Sequence edits to a minibinder against a Streptomyces DUF6907 protein

The target was a DUF6907 domain-containing protein from Streptomyces.

Target sequence: MQHSVISQHVAALLGAIPKQPTGNPYGLMATPAPAAPKPPEKPRSWSFIDRVTGETVQYTCMDGCTLDHSHEIGRRVFREDVWCWFWDDSLKLPVIENGEPEEFRVLSTVIKVEPWSNKVAERLPYAVIELLDDHFIEGLDPDGLETVINSLAERVEGMRATHRRLVEVREEYRQRTARPVREGGDV

Starting binder sequence: GMEERRALKALEAALIARERALRQQIKEAEHGAYTTKRDYLDLQAQKRATKAQIKEVNEAIREWERSQ

Predicted complex (target, then binder):
Amino acid sequence: MQHSVISQHVAALLGAIPKQPTGNPYGLMATPAPAAPKPPEKPRSWSFIDRVTGETVQYTCMDGCTLDHSHEIGRRVFREDVWCWFWDDSLKLPVIENGEPEEFRVLSTVIKVEPWSNKVAERLPYAVIELLDDHFIEGLDPDGLETVINSLAERVEGMRATHRRLVEVREEYRQRTARPVREGGDV
Amino acid sequence: GMEERRALKALEAALIARERALRQQIKEAEHGAYTTKRDYLDLQAQKRATKAQIKEVNEAIREWERSQ
């Protein structure tokens, strides 16, 4: 009696899904933005209390930082949990995910800095490129970022040849459907 | 049988909806919604785990279909 190819892991997931709708479970995971979302009103320079040493630490945000530091300003925090970032995710394209087109951000960039990271390279601002959902090129200094940008620019120029070829092939097909070749010979 | 396929499809749909919600929360955090570093990293981990679960369920559906 072989009934199922479902792994024990997948069977456990099935058991965890509610059998009936119970309100909007996805609404509970989505935290609404504050009632009047506006640019954060924050100082560029601020202080916090180092939770390990008890010392007041002065900090200046990376220029352009959009992270809301309200839980850190004047608060007791671990210094290694302080970071800054600036995202640019302005390019969005329709990508087929799970069988249907869905808008995804593509080639998004972030500049991050983690001033007290245990990785020395992260203590200076660095770039990350999110190519597509969860696929990243990380750890880019200015030279590394420039190299990736140049490679992408070259690839985009290459796609122009694909576009020209597509136009040519579409025209050939249009002519096929407008004037089919006659079989059996003419005359 | 067919009950198993329907259950897998329902699970797939729920996981996809969860992944979309997580993706939206991550975008909101990145653009100024309040989120601690630890909570942000946890959101990313949850999204990755949910995506892995979707792949497993997709494979189970394909295996069921092959056994028809």

Every structure and binding outcome described here was predicted by computation, not measured.

Round 1. With tryptophan in place of the binder's Leu11, computed binding was about unchanged, and the starting design was retained. Leu11, in the first helix, had rested against the target's hydrophobic Leu13, Leu14 and Ile17. Tryptophan found no lasting contact and the binder shifted, so the extra bulk apparently added no useful packing.

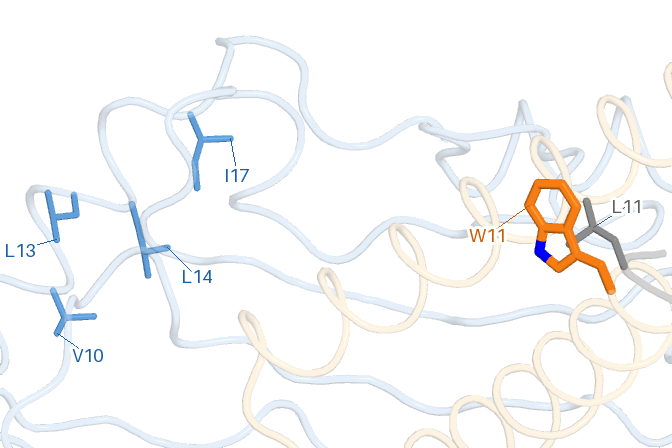
Tryptophan (orange) in place of binder Leu11 (gray), with target Val10, Leu13, Leu14 and Ile17 in blue. In every panel, a dashed line is a polar contact in that particular model; the text counts only contacts that most of the models share.

Round 2. Arginine in place of Glu30, late in the binder's first helix, ranked better and was carried forward. Glutamate had lain against target Trp85 and Trp87 and paired with Arg105, but sat near the negative Asp89. Arginine kept the Trp87 contact and formed a salt bridge with target Glu130. A positive charge probably suited this acidic neighborhood, although binder Lys27 and Glu19 now approached like charges on the target.

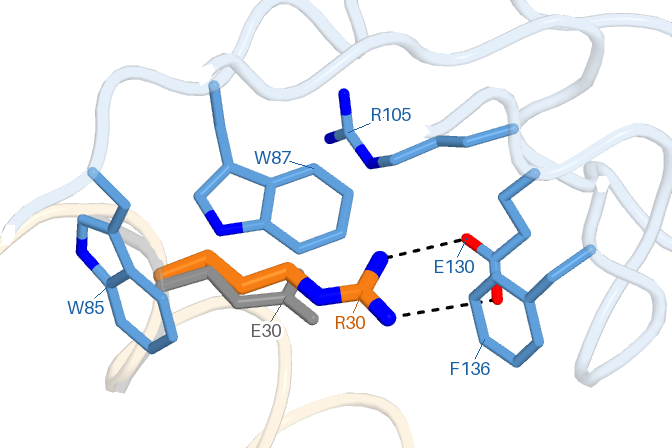
Arginine in place of binder Glu30, with target Trp85, Trp87, Arg105 and Glu130.

Round 3. Arginine in place of Ala33, in the loop between the binder's helices, was predicted to be harmless but was not kept. Neither side chain held a consistent contact with the target. A new contact elsewhere, between binder Ala60 and target Val10, brought no evident benefit.

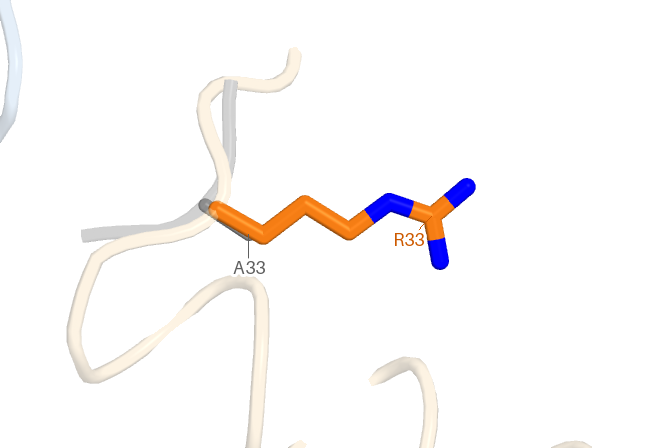
Arginine in place of binder Ala33, with the earlier binder overlaid on the new pose and no target residue near enough to draw.

Round 4. With alanine in place of Gly32 in the binder's loop, computed binding went up, giving a new best design so far. Glycine had only grazed target Asp68, and alanine only grazed Leu67. However, the binder shifted: its Ala33 settled against target Asp68 with a hydrogen bond between their backbones, and its Arg23 gained a salt bridge to target Asp133. Alanine allows less backbone freedom than glycine and may have favored this arrangement.

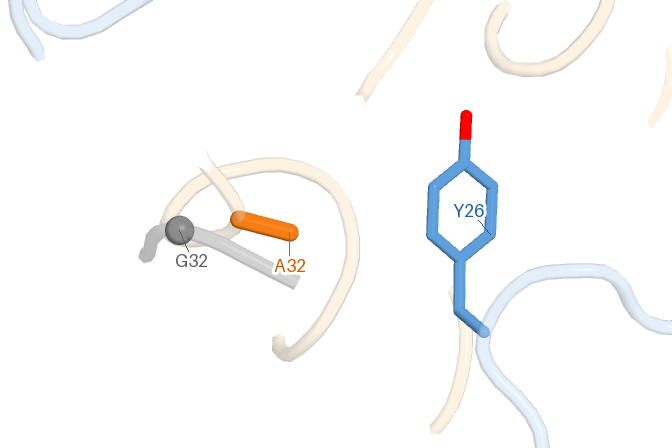
Alanine in place of binder Gly32, with target Tyr26 and the earlier binder overlaid on the new pose.

Round 5. Arginine in place of Lys51, in the binder's second helix, ranked about level with the best design so far and was set aside. Lysine had formed salt bridges with target Asp133 and Asp134, whereas arginine paired only with Asp133. Either positive side chain seemed adequate beside this acidic loop.

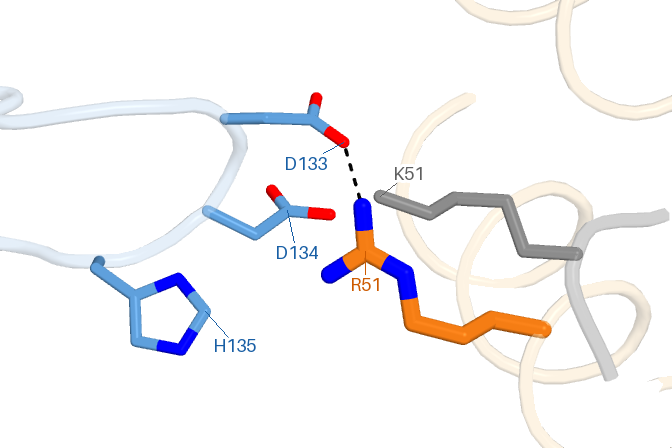
Arginine in place of binder Lys51, with target Asp133, Asp134 and His135.

Round 6. Tyrosine in place of the binder's Ala32 left computed binding much the same, so alanine stayed. Where alanine had brushed target Leu67, the ring lay against Tyr26 and Met29, and binder Tyr34 gained contacts with target Asp68 and His71. The lack of benefit fitted the idea that replacing glycine mattered more than side-chain size.

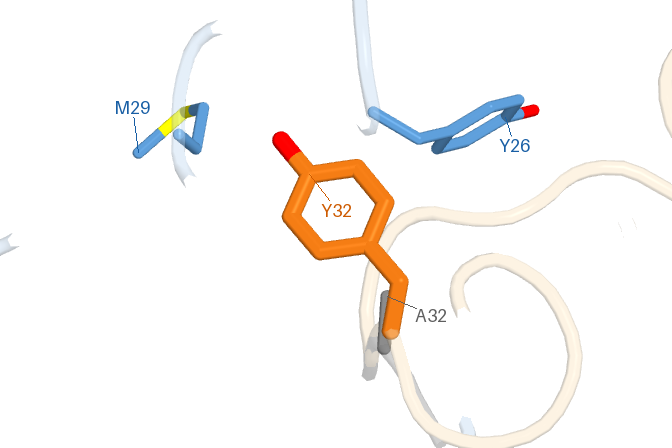
Tyrosine in place of binder Ala32, with target Tyr26 and Met29.

Round 7. Arginine in place of the binder's Ala33, now alongside Ala32, was again predicted to be harmless and was not adopted. Both residues rested on target Asp68 and made the same backbone hydrogen bond to it. Such a bond needs no particular side chain, which may explain the tolerance.

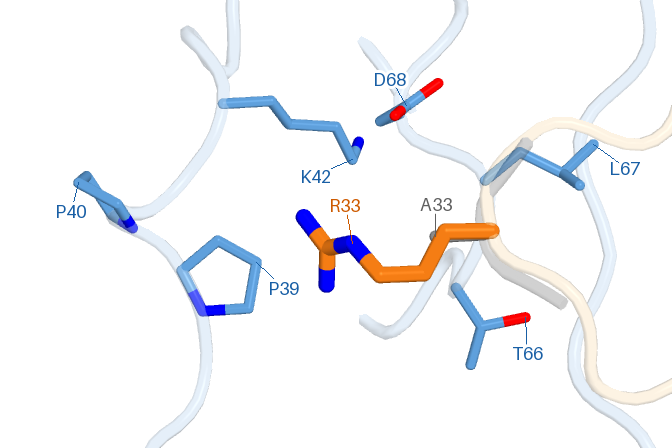
Arginine in place of binder Ala33, with target residues including Thr66, Leu67 and Asp68.

Round 8. Leucine in place of Glu12, in the binder's first helix, made no appreciable difference to the ranking and was dropped. Neither residue engaged the target steadily. Hydrogen bonds appeared elsewhere, to target Lys19, Asn24 and Pro25, without a predicted benefit.

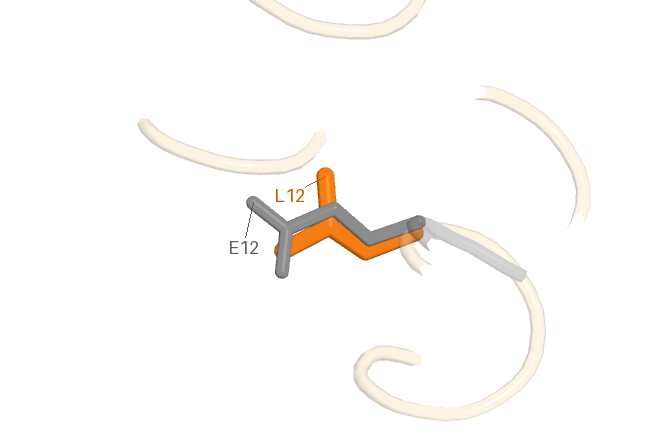
Leucine in place of binder Glu12, with no target residue near enough to draw.

Round 9. With alanine in place of Thr35 in the binder's loop, computed binding held steady, and threonine was retained. Threonine had leaned on target Trp85, while alanine met Tyr26 instead. One contact with an aromatic ring may simply have compensated for the other.

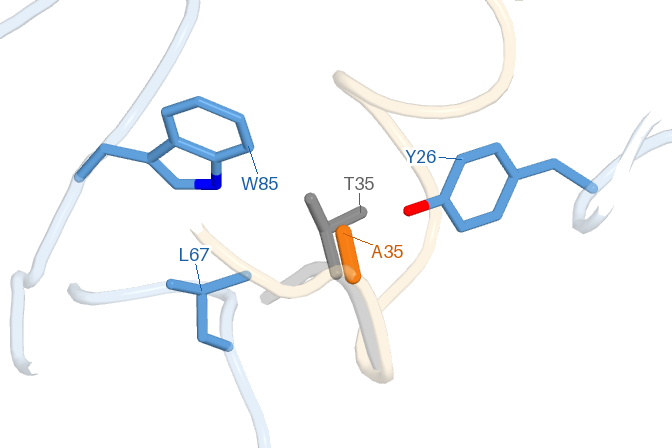
Alanine in place of binder Thr35, with target Tyr26, Leu67 and Trp85.

Round 10. Phenylalanine in place of the binder's Arg30 was predicted to be harmful and was rejected. The ring nestled among target Trp85, Trp87, Asp89, Arg105 and Val110, and the residue's backbone hydrogen-bonded to Trp87, but the salt bridge to Glu130 disappeared. Binder Thr35 also lost its contact with target Trp85, and binder Arg48 its salt bridge to target Asp134. Broader packing apparently could not replace charge pairing.

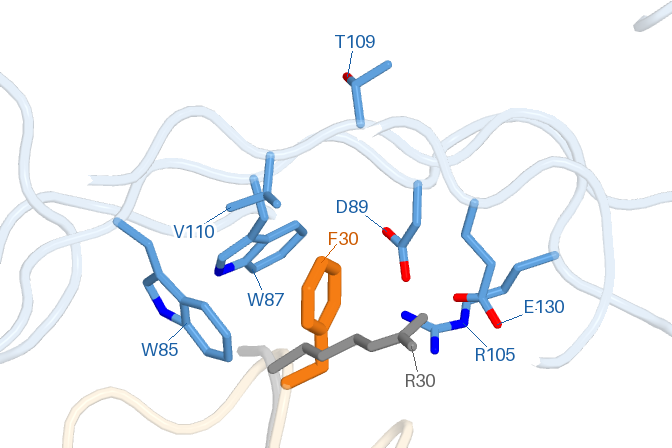
Phenylalanine in place of binder Arg30, with target Trp85, Trp87, Asp89, Arg105, Val110 and Glu130.

Round 11. With glutamate in place of the binder's Arg30, computed binding went down sharply, and arginine stayed. This return to the starting residue preserved the contact with target Trp87 but exchanged the Glu130 salt bridge for one with Arg105. It also put a negative charge back beside target Asp89, a repulsion that probably contributed to the loss.

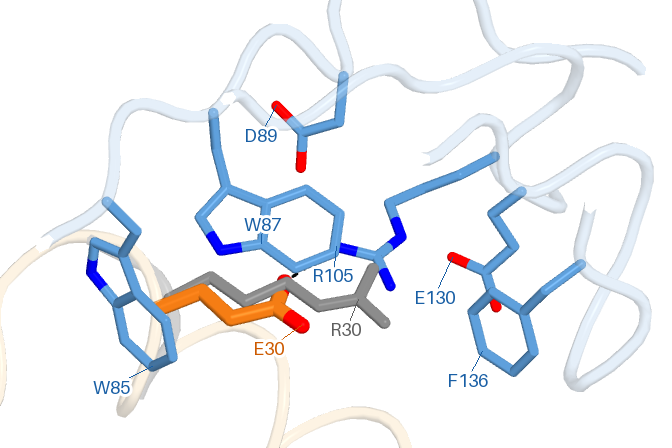
Glutamate in place of binder Arg30, with target Trp87, Asp89, Arg105 and Glu130.

Round 12. Glutamate in place of Arg18 and arginine in place of Lys27, both in the binder's first helix, together ranked about the same, and neither was kept. Position 18 moved its contact from target Pro21 to Gln20. Arginine at position 27 lay against target Arg105 as lysine had, leaving the meeting of positive charges unresolved.

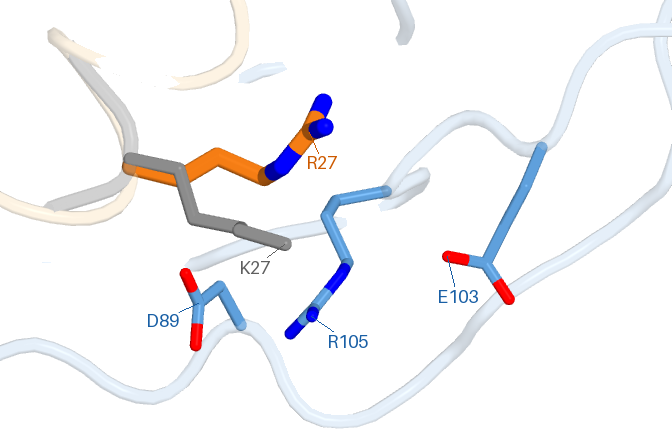
Arginine in place of binder Lys27, with target Asp89, Glu103 and Arg105.

Round 13. Tyrosine in place of Arg66, near the end of the binder's second helix, was predicted to be neutral and was not carried forward. Neither residue had a stable partner on the target, which probably explained why exchanging a charge for a ring mattered little.

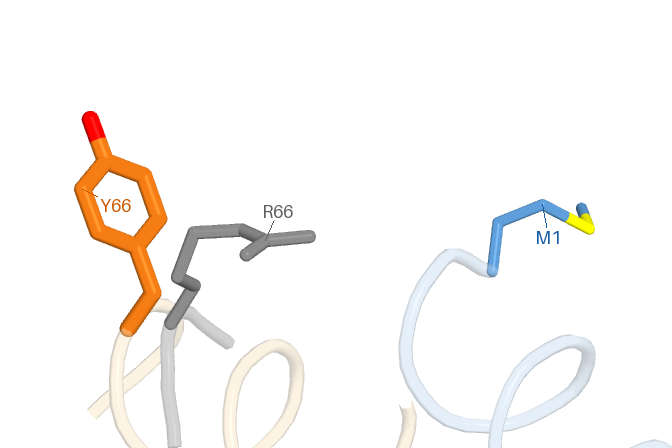
Tyrosine in place of binder Arg66, with target Met1.

Round 14. Tyrosine in place of Arg38, early in the binder's second helix, ranked far worse and was discarded. Arginine had lain against target Asp81 and formed a salt bridge with it, whereas the uncharged tyrosine made only glancing contact. Binder Thr35 also came away from target Trp85. The size of the drop suggested that the charge pair was an important anchor.

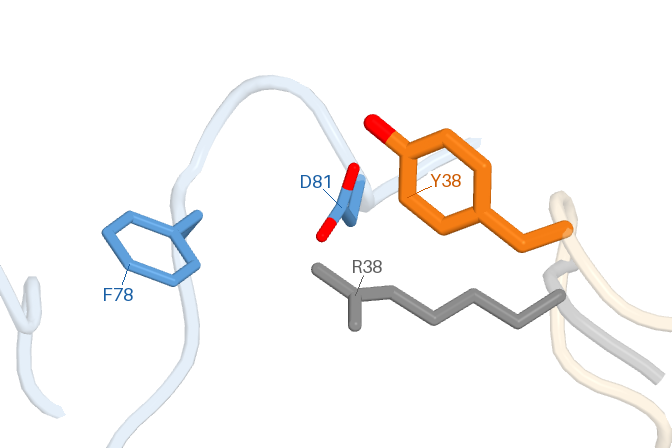
Tyrosine in place of binder Arg38, with target Phe78 and Asp81.

Round 15. With tyrosine in place of the binder's Lys27 and arginine in place of its Lys51, computed binding went up, and both edits were kept. Tyr27 stayed against target Arg105 without lysine's like charge and hydrogen-bonded to its backbone. Arg51 paired with target Asp133 and Asp134, as lysine had. Elsewhere, binder Arg30 gained a salt bridge to target Asp89, while binder Tyr34 and Arg48 settled against target Tyr26 and Asp134, respectively. Because Arg51 alone had been neutral in round 5, Tyr27 was the likelier cause, although it was never tried alone.

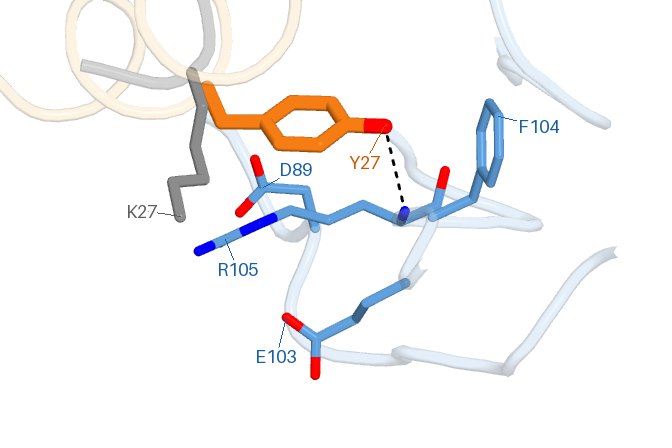
Tyrosine in place of binder Lys27, with target Asp89, Glu103, Phe104 and Arg105.

Round 16. Glutamine in place of the binder's Arg30, together with glycine in place of its Ala33, was predicted to be very harmful, and the best design so far stood. Glutamine still touched target Trp87 but lacked the salt bridges to Asp89 and Glu130, while glycine lost the backbone hydrogen bond to target Asp68. The binder shifted, its Tyr27 lost the hydrogen bond to target Arg105, and its Ala29 and Tyr34 left target Tyr26. Lost charge and a looser loop could both have contributed, but their effects could not be separated.

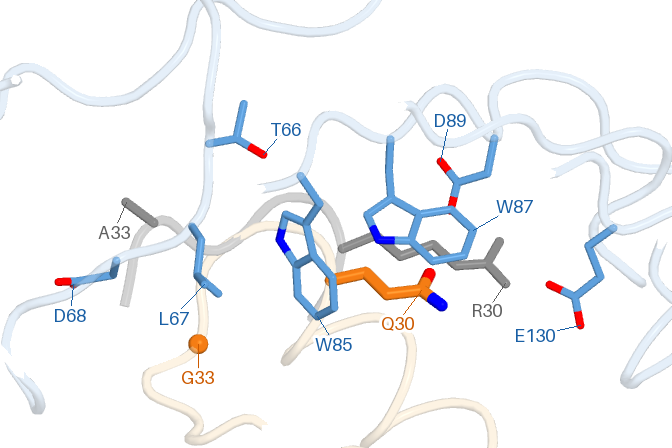
Glutamine in place of binder Arg30 and glycine in place of Ala33, with target Asp68, Trp87, Asp89 and Glu130.

The best design overall came from round 15 and ranked far better than the start, with a confidently predicted interface. It differed from the starting binder in carrying Tyr27, Arg30, Ala32 and Arg51.

Final binder sequence: GMEERRALKALEAALIARERALRQQIYEARHAAYTTKRDYLDLQAQKRATRAQIKEVNEAIREWERSQ

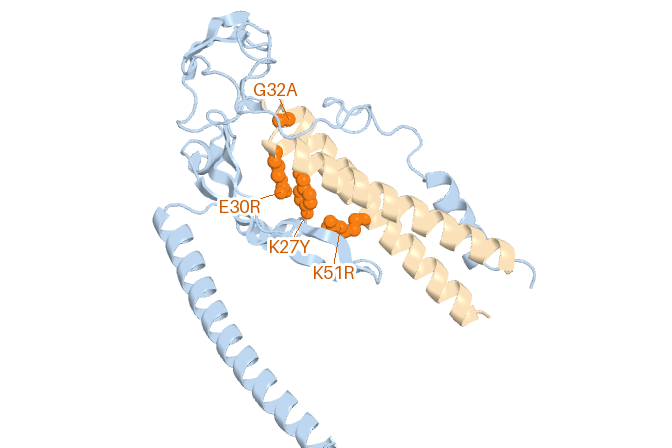
The final complex, with the target pale blue, the binder pale orange and the side chains that differ from the start as orange spheres.

The predictions favored a binder that met the target's acidic residues with positive side chains. The clearest cases were binder Arg30, against target Trp87 and paired with Asp89 and Glu130, and binder Arg38, paired with target Asp81. Either lysine or arginine served at binder position 51, beside target Asp133 and Asp134. Next to the target's positive Arg105, an uncharged tyrosine appeared preferable at binder position 27. In the binder's loop, alanine or tyrosine suited position 32, and alanine or arginine at position 33 maintained the backbone bond to target Asp68.

The modelled interface also placed binder Leu11 on target Leu13, Leu14 and Ile17, where a larger ring gave no advantage. Other contacts were never tested by an edit, including binder Tyr40 on target Trp83 and Trp85 and the salt bridges of binder Arg20, Arg23, Lys37, Lys47 and Arg48. Edits at binder positions 12 and 66, which lacked steady contacts, offered nothing. The predictions argued against glycine at position 32 and, most strongly, against giving up the positive charge at position 30 or 38, even where an aromatic replacement touched more of the target.